Client: My target is the molybdopterin synthase sulfur carrier subunit from Chloroflexota: MTNTNPKELVEITIELFGQAQLITNQKEIKLKIPRIANVNDIAKPLADTYSDLVGPVIKQSGAELQSSYIANLNGVSFLSENSFELQDGDHILIFSSQAGG

My starting nanobody is: QVQLVESGGGLVQAGGSLTLSCVASGRTFSIGAMGWFRQAPGKEREFVAAIVLLIGYTNYADSVKGRFTISRDDAKNTVYLQMNSLKPEETAVYYCAAVDPFGNILDIRENHYWGQGTQVTVSS

Here is the predicted structure of the unmutated complex.
Amino acid sequence: MTNTNPKELVEITIELFGQAQLITNQKEIKLKIPRIANVNDIAKPLADTYSDLVGPVIKQSGAELQSSYIANLNGVSFLSENSFELQDGDHILIFSSQAGG
Amino acid sequence: QVQLVESGGGLVQAGGSLTLSCVASGRTFSIGAMGWFRQAPGKEREFVAAIVLLIGYTNYADSVKGRFTISRDDAKNTVYLQMNSLKPEETAVYYCAAVDPFGNILDIRENHYWGQGTQVTVSS
Repeated sequence: MTNTNPKELVEITIELFGQAQLITNQKEIKLKIPRIANVNDIAKPLADTYSDLVGPVIKQSGAELQSSYIANLNGVSFLSENSFELQDGDHILIFSSQAGG
Repeated sequence: QVQLVESGGGLVQAGGSLTLSCVASGRTFSIGAMGWFRQAPGKEREFVAAIVLLIGYTNYADSVKGRFTISRDDAKNTVYLQMNSLKPEETAVYYCAAVDPFGNILDIRENHYWGQGTQVTVSS
């Protein structure tokens, strides 16, 4: 049984691949986001920090990944619109579904 | 749909090495990640390693880090598990698994595709 606080912030590493990596000139970005989060909780702070991601990677809303982008937790769990639980030190991988295709 | 076929199992002495292969066929473009699990007699199936196919990102169970390597050959739709420094307690049936791009490979009930398994026996 875990005693989780949904408002608790955890520190995670965002790993960027392909065009997102090129736009930001960053492979890894540290973020503090809620332990119970969705993909928008990741996209919004990225857009706020790296405005050039808006358009090619993040929708004009500034809070949603483009539909061609995938988020994956630790290389094992693909993330969707549903909420998910995070821990300090987790990695979230952000890449285009069209990068290999 | 998708079929997964493992090979490369066998009998090996403790401290030895084996390479397992998993060939995917069918509608393989719908696979997001592949991985390996193992199940010893009387135990639950446990995670060994996974790879996100599009970007090659890997994850390993703590018990095998540094000794096992998962890799892919996209041209052959094949994933490999190189197992080095094998221990007798790693005797098990090894299963290949795959999930769609929105799945969680660690959740055994959400792995949509499984191979039939290949036996690995590590003797002293």

How does it sit on the target?

Consultant: All structures and binding outcomes here are computed, not measured. Numbering is sequential along each chain, without an antibody scheme.

The binder lies across the target's strands. In CDR2, V52, L54, I55 and Y57 cover a hydrophobic patch that includes target F17, L93 and F95, while N59 hydrogen-bonds to the backbone of target N74. In CDR3, G103 and I105 pair backbone to backbone with target F78 and V76. A33, in CDR1, also rests against F78.

Client: The first trial is R109E, at a CDR3 residue with no steady target contact. Is it worth making?

Consultant: Not for binding; no change is expected. The glutamate makes no lasting contact either, which probably explains why reversing the charge matters so little. The starting design remains the baseline.

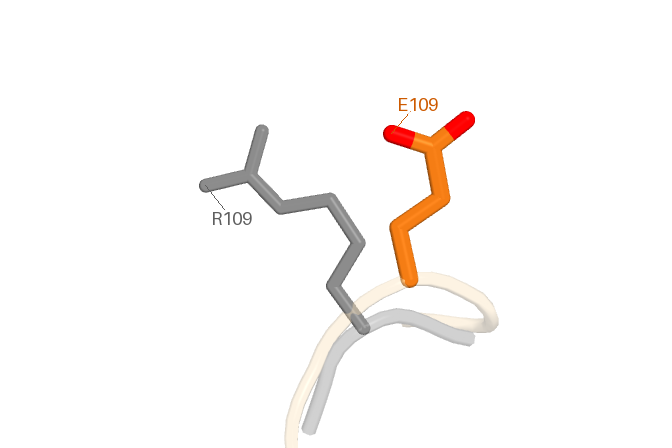
Binder R109E, old side chain gray and new orange, with target residues, blue in other close-ups, too distant to draw. Each close-up shows one of several predicted models, with close polar atoms joined by dashes; only those that persist from model to model count as bonds in the text.

Client: Binder I55 touches target F17, L93 and F95, and binder N104 touches target S77. Would I55W with N104S be a gain or a loss?

Consultant: A large predicted loss. No reliable pose emerges. Tryptophan may be too bulky for the space isoleucine fills, but its effect can't be separated from the serine's.

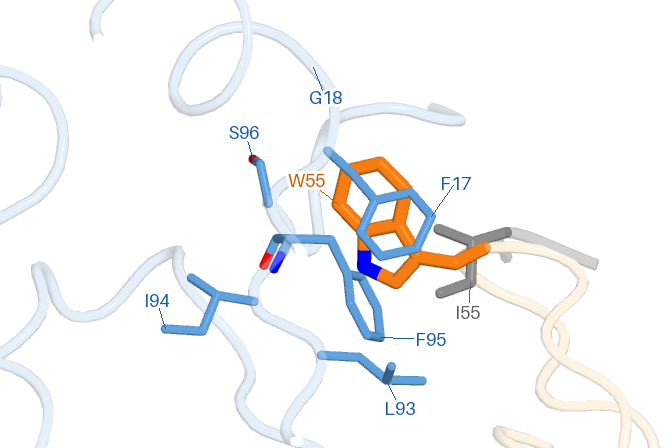
Binder I55W laid onto the earlier pose, near target F17, L93 and F95.

Client: In CDR2, A50 grazes target G75 and V76, and L54 rests on target F95 and S97. Is A50F with L54W enhancing, neutral or detrimental?

Consultant: Strongly detrimental to predicted affinity. The binder's placement becomes uncertain. Two large aromatic rings might crowd CDR2 off the surface, though either mutation could be responsible.

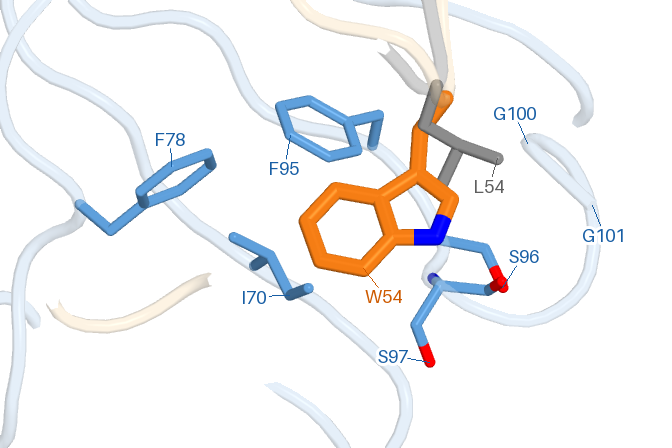
Binder L54W, with target I70, F78, F95 and S97.

Client: P101, in CDR3, only brushes target F78. How would P101L change engagement?

Consultant: It strengthens modelled engagement. L101 lies against target I70 and F78, and binder V99 now meets F78 too. Leucine probably buries hydrophobic surface that proline can't reach, and removing the ring may let the loop settle differently. P101L joins the baseline.

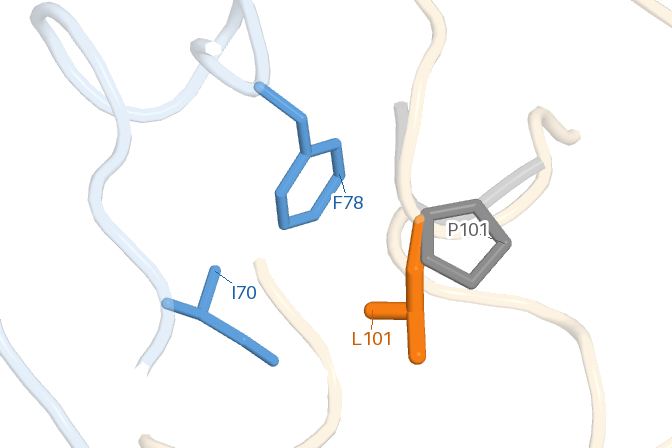
Binder P101L beside target I70 and F78.

Client: Binder R109 still has no stable partner on the target. If this baseline acquires R109E, which way does binding move?

Consultant: Probably nowhere; the prediction stays flat. E109 finds no partner either. The contact between binder V99 and target F78 drops out, suggesting that it counts for little alone. The baseline keeps arginine.

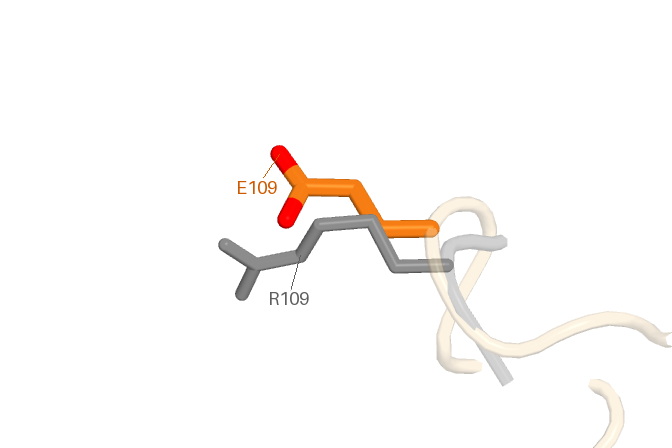
Binder R109E, with no target residue near enough to show.

Client: In the baseline, Y57 touches target E15, N74, G75 and L93, and L101 touches target I70 and F78. Is Y57L with L101D worth it?

Consultant: Probably not; binding is predicted to fall sharply. There is no dependable pose to inspect. Aspartate would put a charge against hydrophobic side chains, and leucine lacks tyrosine's broad ring, so either could contribute.

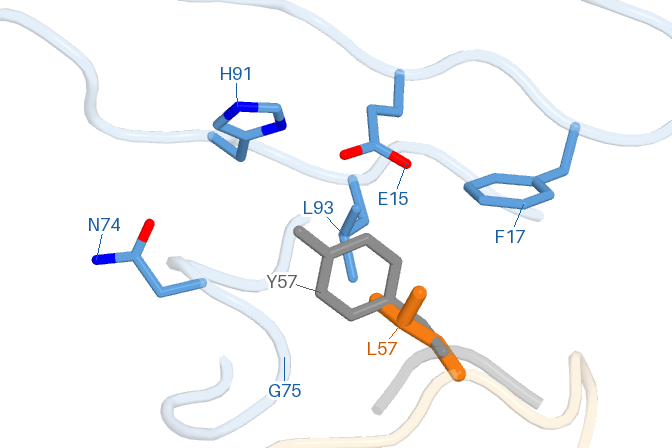
Binder Y57L, with target E15, N74, G75 and L93.

Client: Binder N59 bonds to the backbone of target N74 and touches target V76. Is N59L a gain or a loss?

Consultant: A loss, by the prediction. Leucine still touches V76 but cannot make the hydrogen bond. Binder Y57 also loses target N74, and binder V99 loses target F78. Asparagine's particular shape and polarity may help seat CDR2 against this target loop.

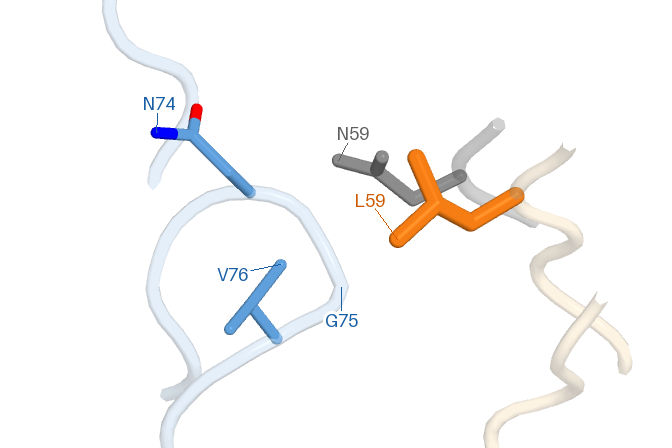
Binder N59L beside target N74, G75 and V76.

Client: Binder L54 meets target F95 and S97, while binder G103 pairs with the backbone of target F78. How would you classify L54I with G103A?

Consultant: As highly detrimental to expected affinity. Both new residues keep those contacts, and only binder V99's contact with F78 goes, as it does harmlessly with R109E. The contacts therefore don't explain the drop. Branching near the backbone at 54 or an added methyl at 103 might introduce strain.

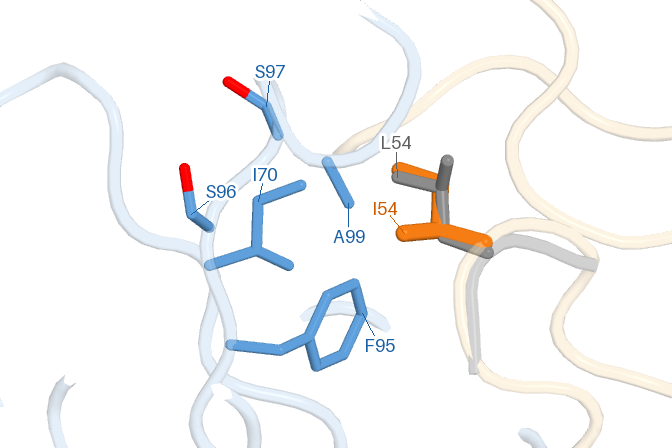
Binder L54I, with target I70, F95 and S97.

Client: Binder V99 leans on target F78. What does V99K do to engagement?

Consultant: It greatly weakens computed engagement. Lysine keeps the F78 contact and adds a hydrogen bond to the backbone of target V76, while binder N59 gains packing against target N74. But binder G103 and I105 lose their backbone bonds, and binder N104 leaves target S77. The new bond seems a poor trade for CDR3's pairing with that strand.

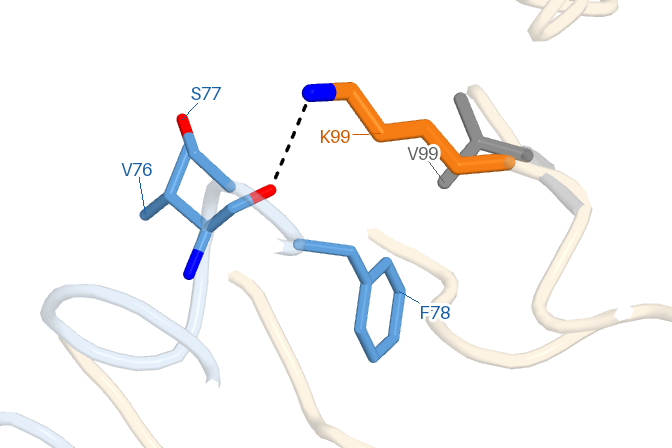
Binder V99K beside target V76, S77 and F78.

Client: Binder D100 hardly reaches target F78. If the baseline takes on D100M, where does binding go?

Consultant: Downward, the prediction says. Methionine makes equally little contact, so the interface offers no clear reason. Aspartate may help maintain CDR3's shape.

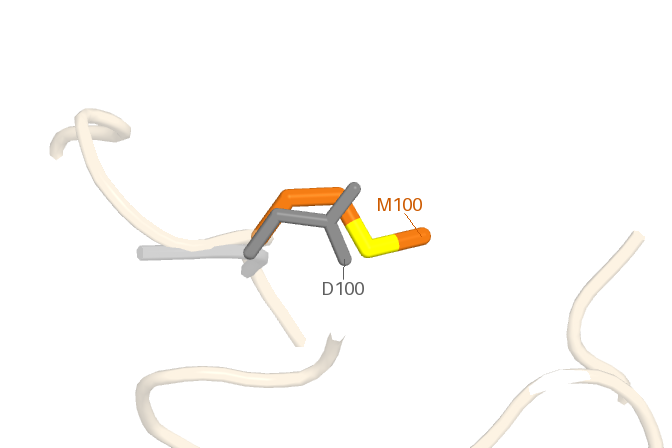
Binder D100M, with no target residue within drawing distance.

Client: Binder Y57 spans target E15, N74, G75 and L93, and binder D100 skims target F78. Is Y57N with D100N worthwhile?

Consultant: Probably not; a steep fall in binding is predicted. N57 retains only L93, while N100 still just skims F78. Losing the ring's coverage is a plausible cause, but position 100 is sensitive in the previous trial and may share the blame.

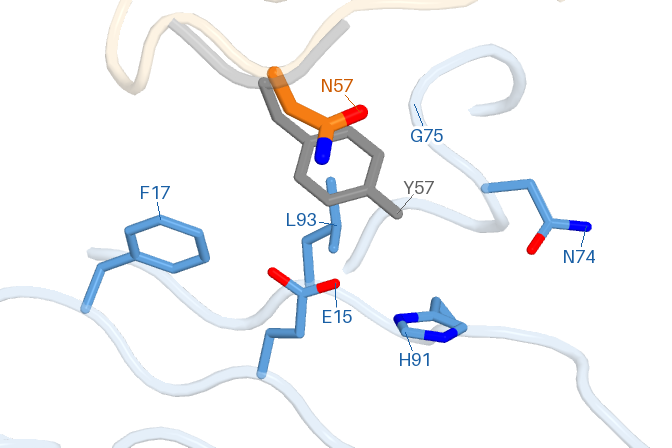
Binder Y57N, with target E15, N74, G75 and L93.

Client: Back to binder N59, with its bond to target N74 and contact with target V76. Would N59H be a gain or a loss?

Consultant: A predicted loss. Histidine preserves both interactions, yet binder Y57 and V99 lose target N74 and F78 respectively, just as with N59L. A hydrogen bond alone apparently isn't enough, and asparagine's compact size may matter too.

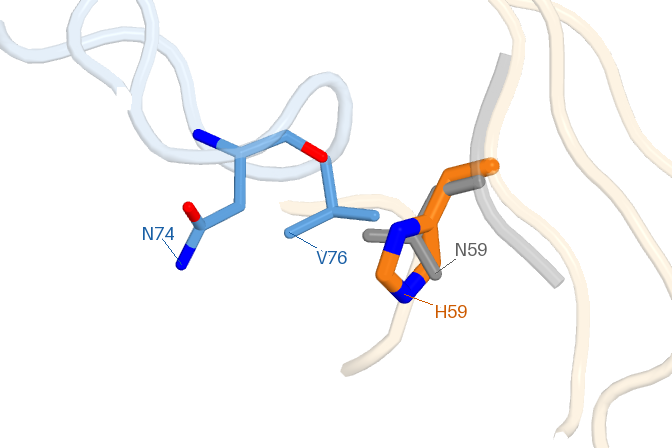
Binder N59H beside target N74 and V76.

Client: Binder I55 nestles among target F17, L93 and F95. Is I55Y enhancing, neutral or detrimental?

Consultant: Severely detrimental in the prediction, with no trustworthy pose. This mutation comes alone, so it supports what I55W only suggests: the site probably suits a compact aliphatic side chain and has little room for a large ring.

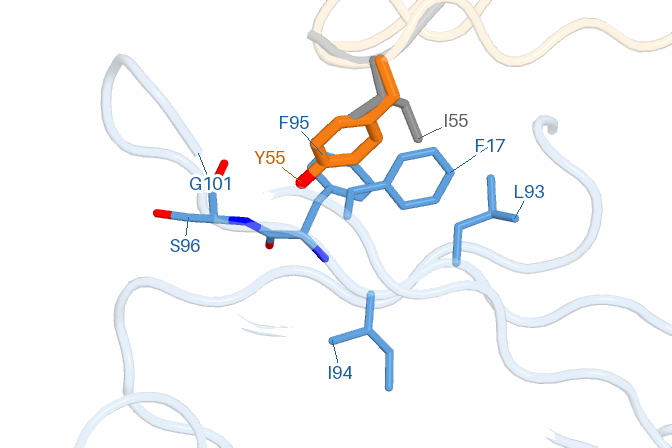
Binder I55Y laid onto the earlier pose, near target F17, L93 and F95.

Client: Binder G103 bonds to the backbone of target F78, and binder N104 lies against target S77. How would G103M with N104Y alter engagement?

Consultant: It weakens predicted engagement considerably. Neither new residue holds a contact. Binder I105 loses its backbone bond to target V76, while binder Y57 and N59 lose packing on target N74 and V76. The added bulk may lift CDR3 off the strand, though neither mutation is isolated.

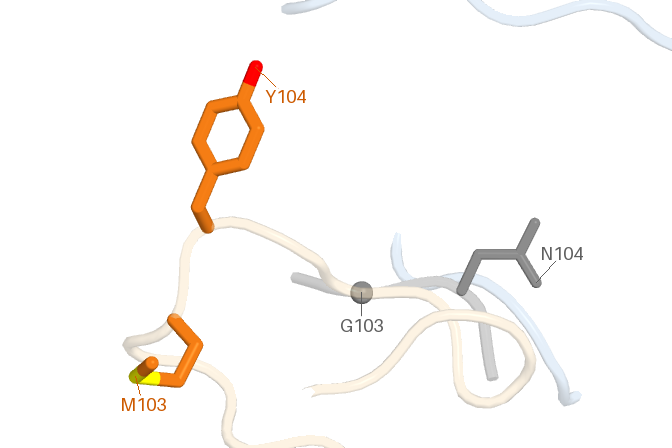
Binder G103M and N104Y, with the old binder laid onto the new pose and no target residue close enough to draw.

Client: Binder V99 rests on target F78, which binder F102 only grazes. If the baseline acquires V99I and F102M, which way does binding move?

Consultant: Upward, according to the prediction. I99 still rests on F78 and M102 still only grazes it, so the contacts don't reveal why. Isoleucine may fill the space more snugly, or methionine may suit the loop. Both enter the baseline, and neither can claim the gain alone.

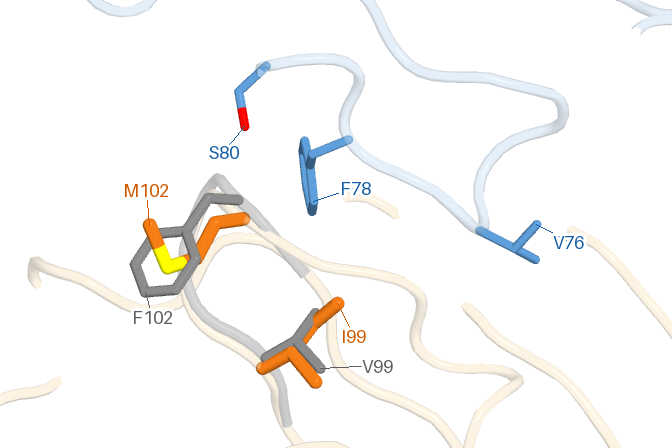
Binder V99I and F102M, with target V76, F78 and S80.

Client: G32, in CDR1, makes glancing contact with target F78. Is G32D worth making?

Consultant: Probably not; binding is expected to drop a long way. D32 now presses on F78, and burying a carboxylate against a nonpolar ring is likely costly. The loop may also need glycine's flexibility. The baseline keeps G32.

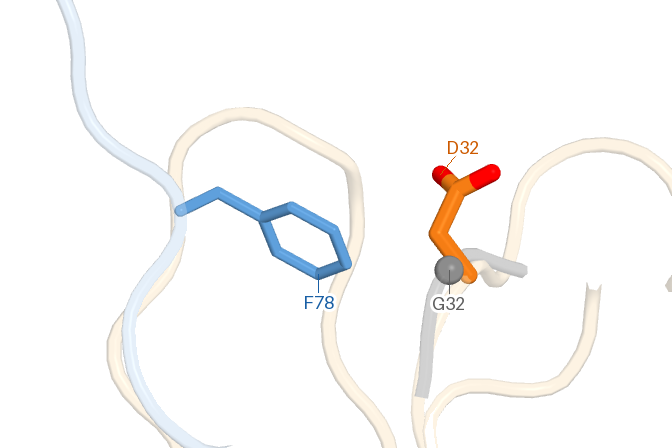
Binder G32D beside target F78.

Client: Which design comes out best overall?

Consultant: The one carrying V99I, P101L and F102M. It is predicted to bind far better than the start, with a confidently modelled interface. Its sequence is: QVQLVESGGGLVQAGGSLTLSCVASGRTFSIGAMGWFRQAPGKEREFVAAIVLLIGYTNYADSVKGRFTISRDDAKNTVYLQMNSLKPEETAVYYCAAIDLMGNILDIRENHYWGQGTQVTVSS

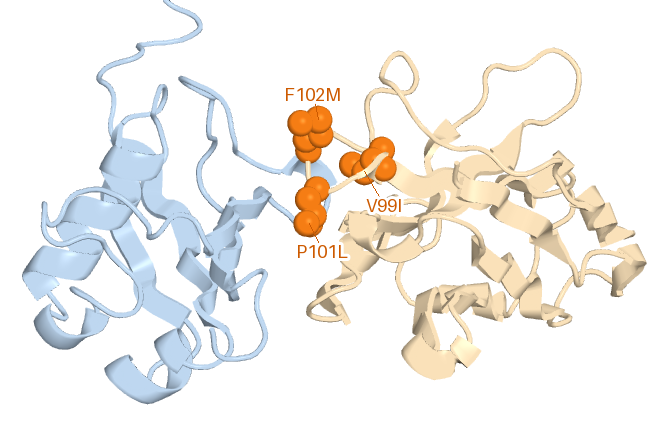
The whole final complex, target pale blue and binder pale orange, with side chains that differ from the start as orange spheres.

Client: So what does this target want from a binder?

Consultant: The predictions favor well-fitted hydrophobic cover beside an intact backbone pairing. Around target I70 and F78, that means aliphatic side chains on the binder: leucine at 101 and isoleucine or valine at 99. Binder G103 and I105 should keep their bonds to the target's V76 to F78 strand, supported by binder N104 and L106. Glycine is the safest choice at 103, although its replacements appear only in paired mutations.

In CDR2, they favor keeping V52, L54 and I55 around target F95, tyrosine at 57 bridging target L93 and the N74 loop, and a compact asparagine at 59.

They argue against large aromatics at binder 55 and against adding charge next to target F78, at binder 32, 99 and possibly 101. Sparse contact doesn't make a position free to change: binder R109 tolerates a charge reversal, but G32 and D100 are best kept.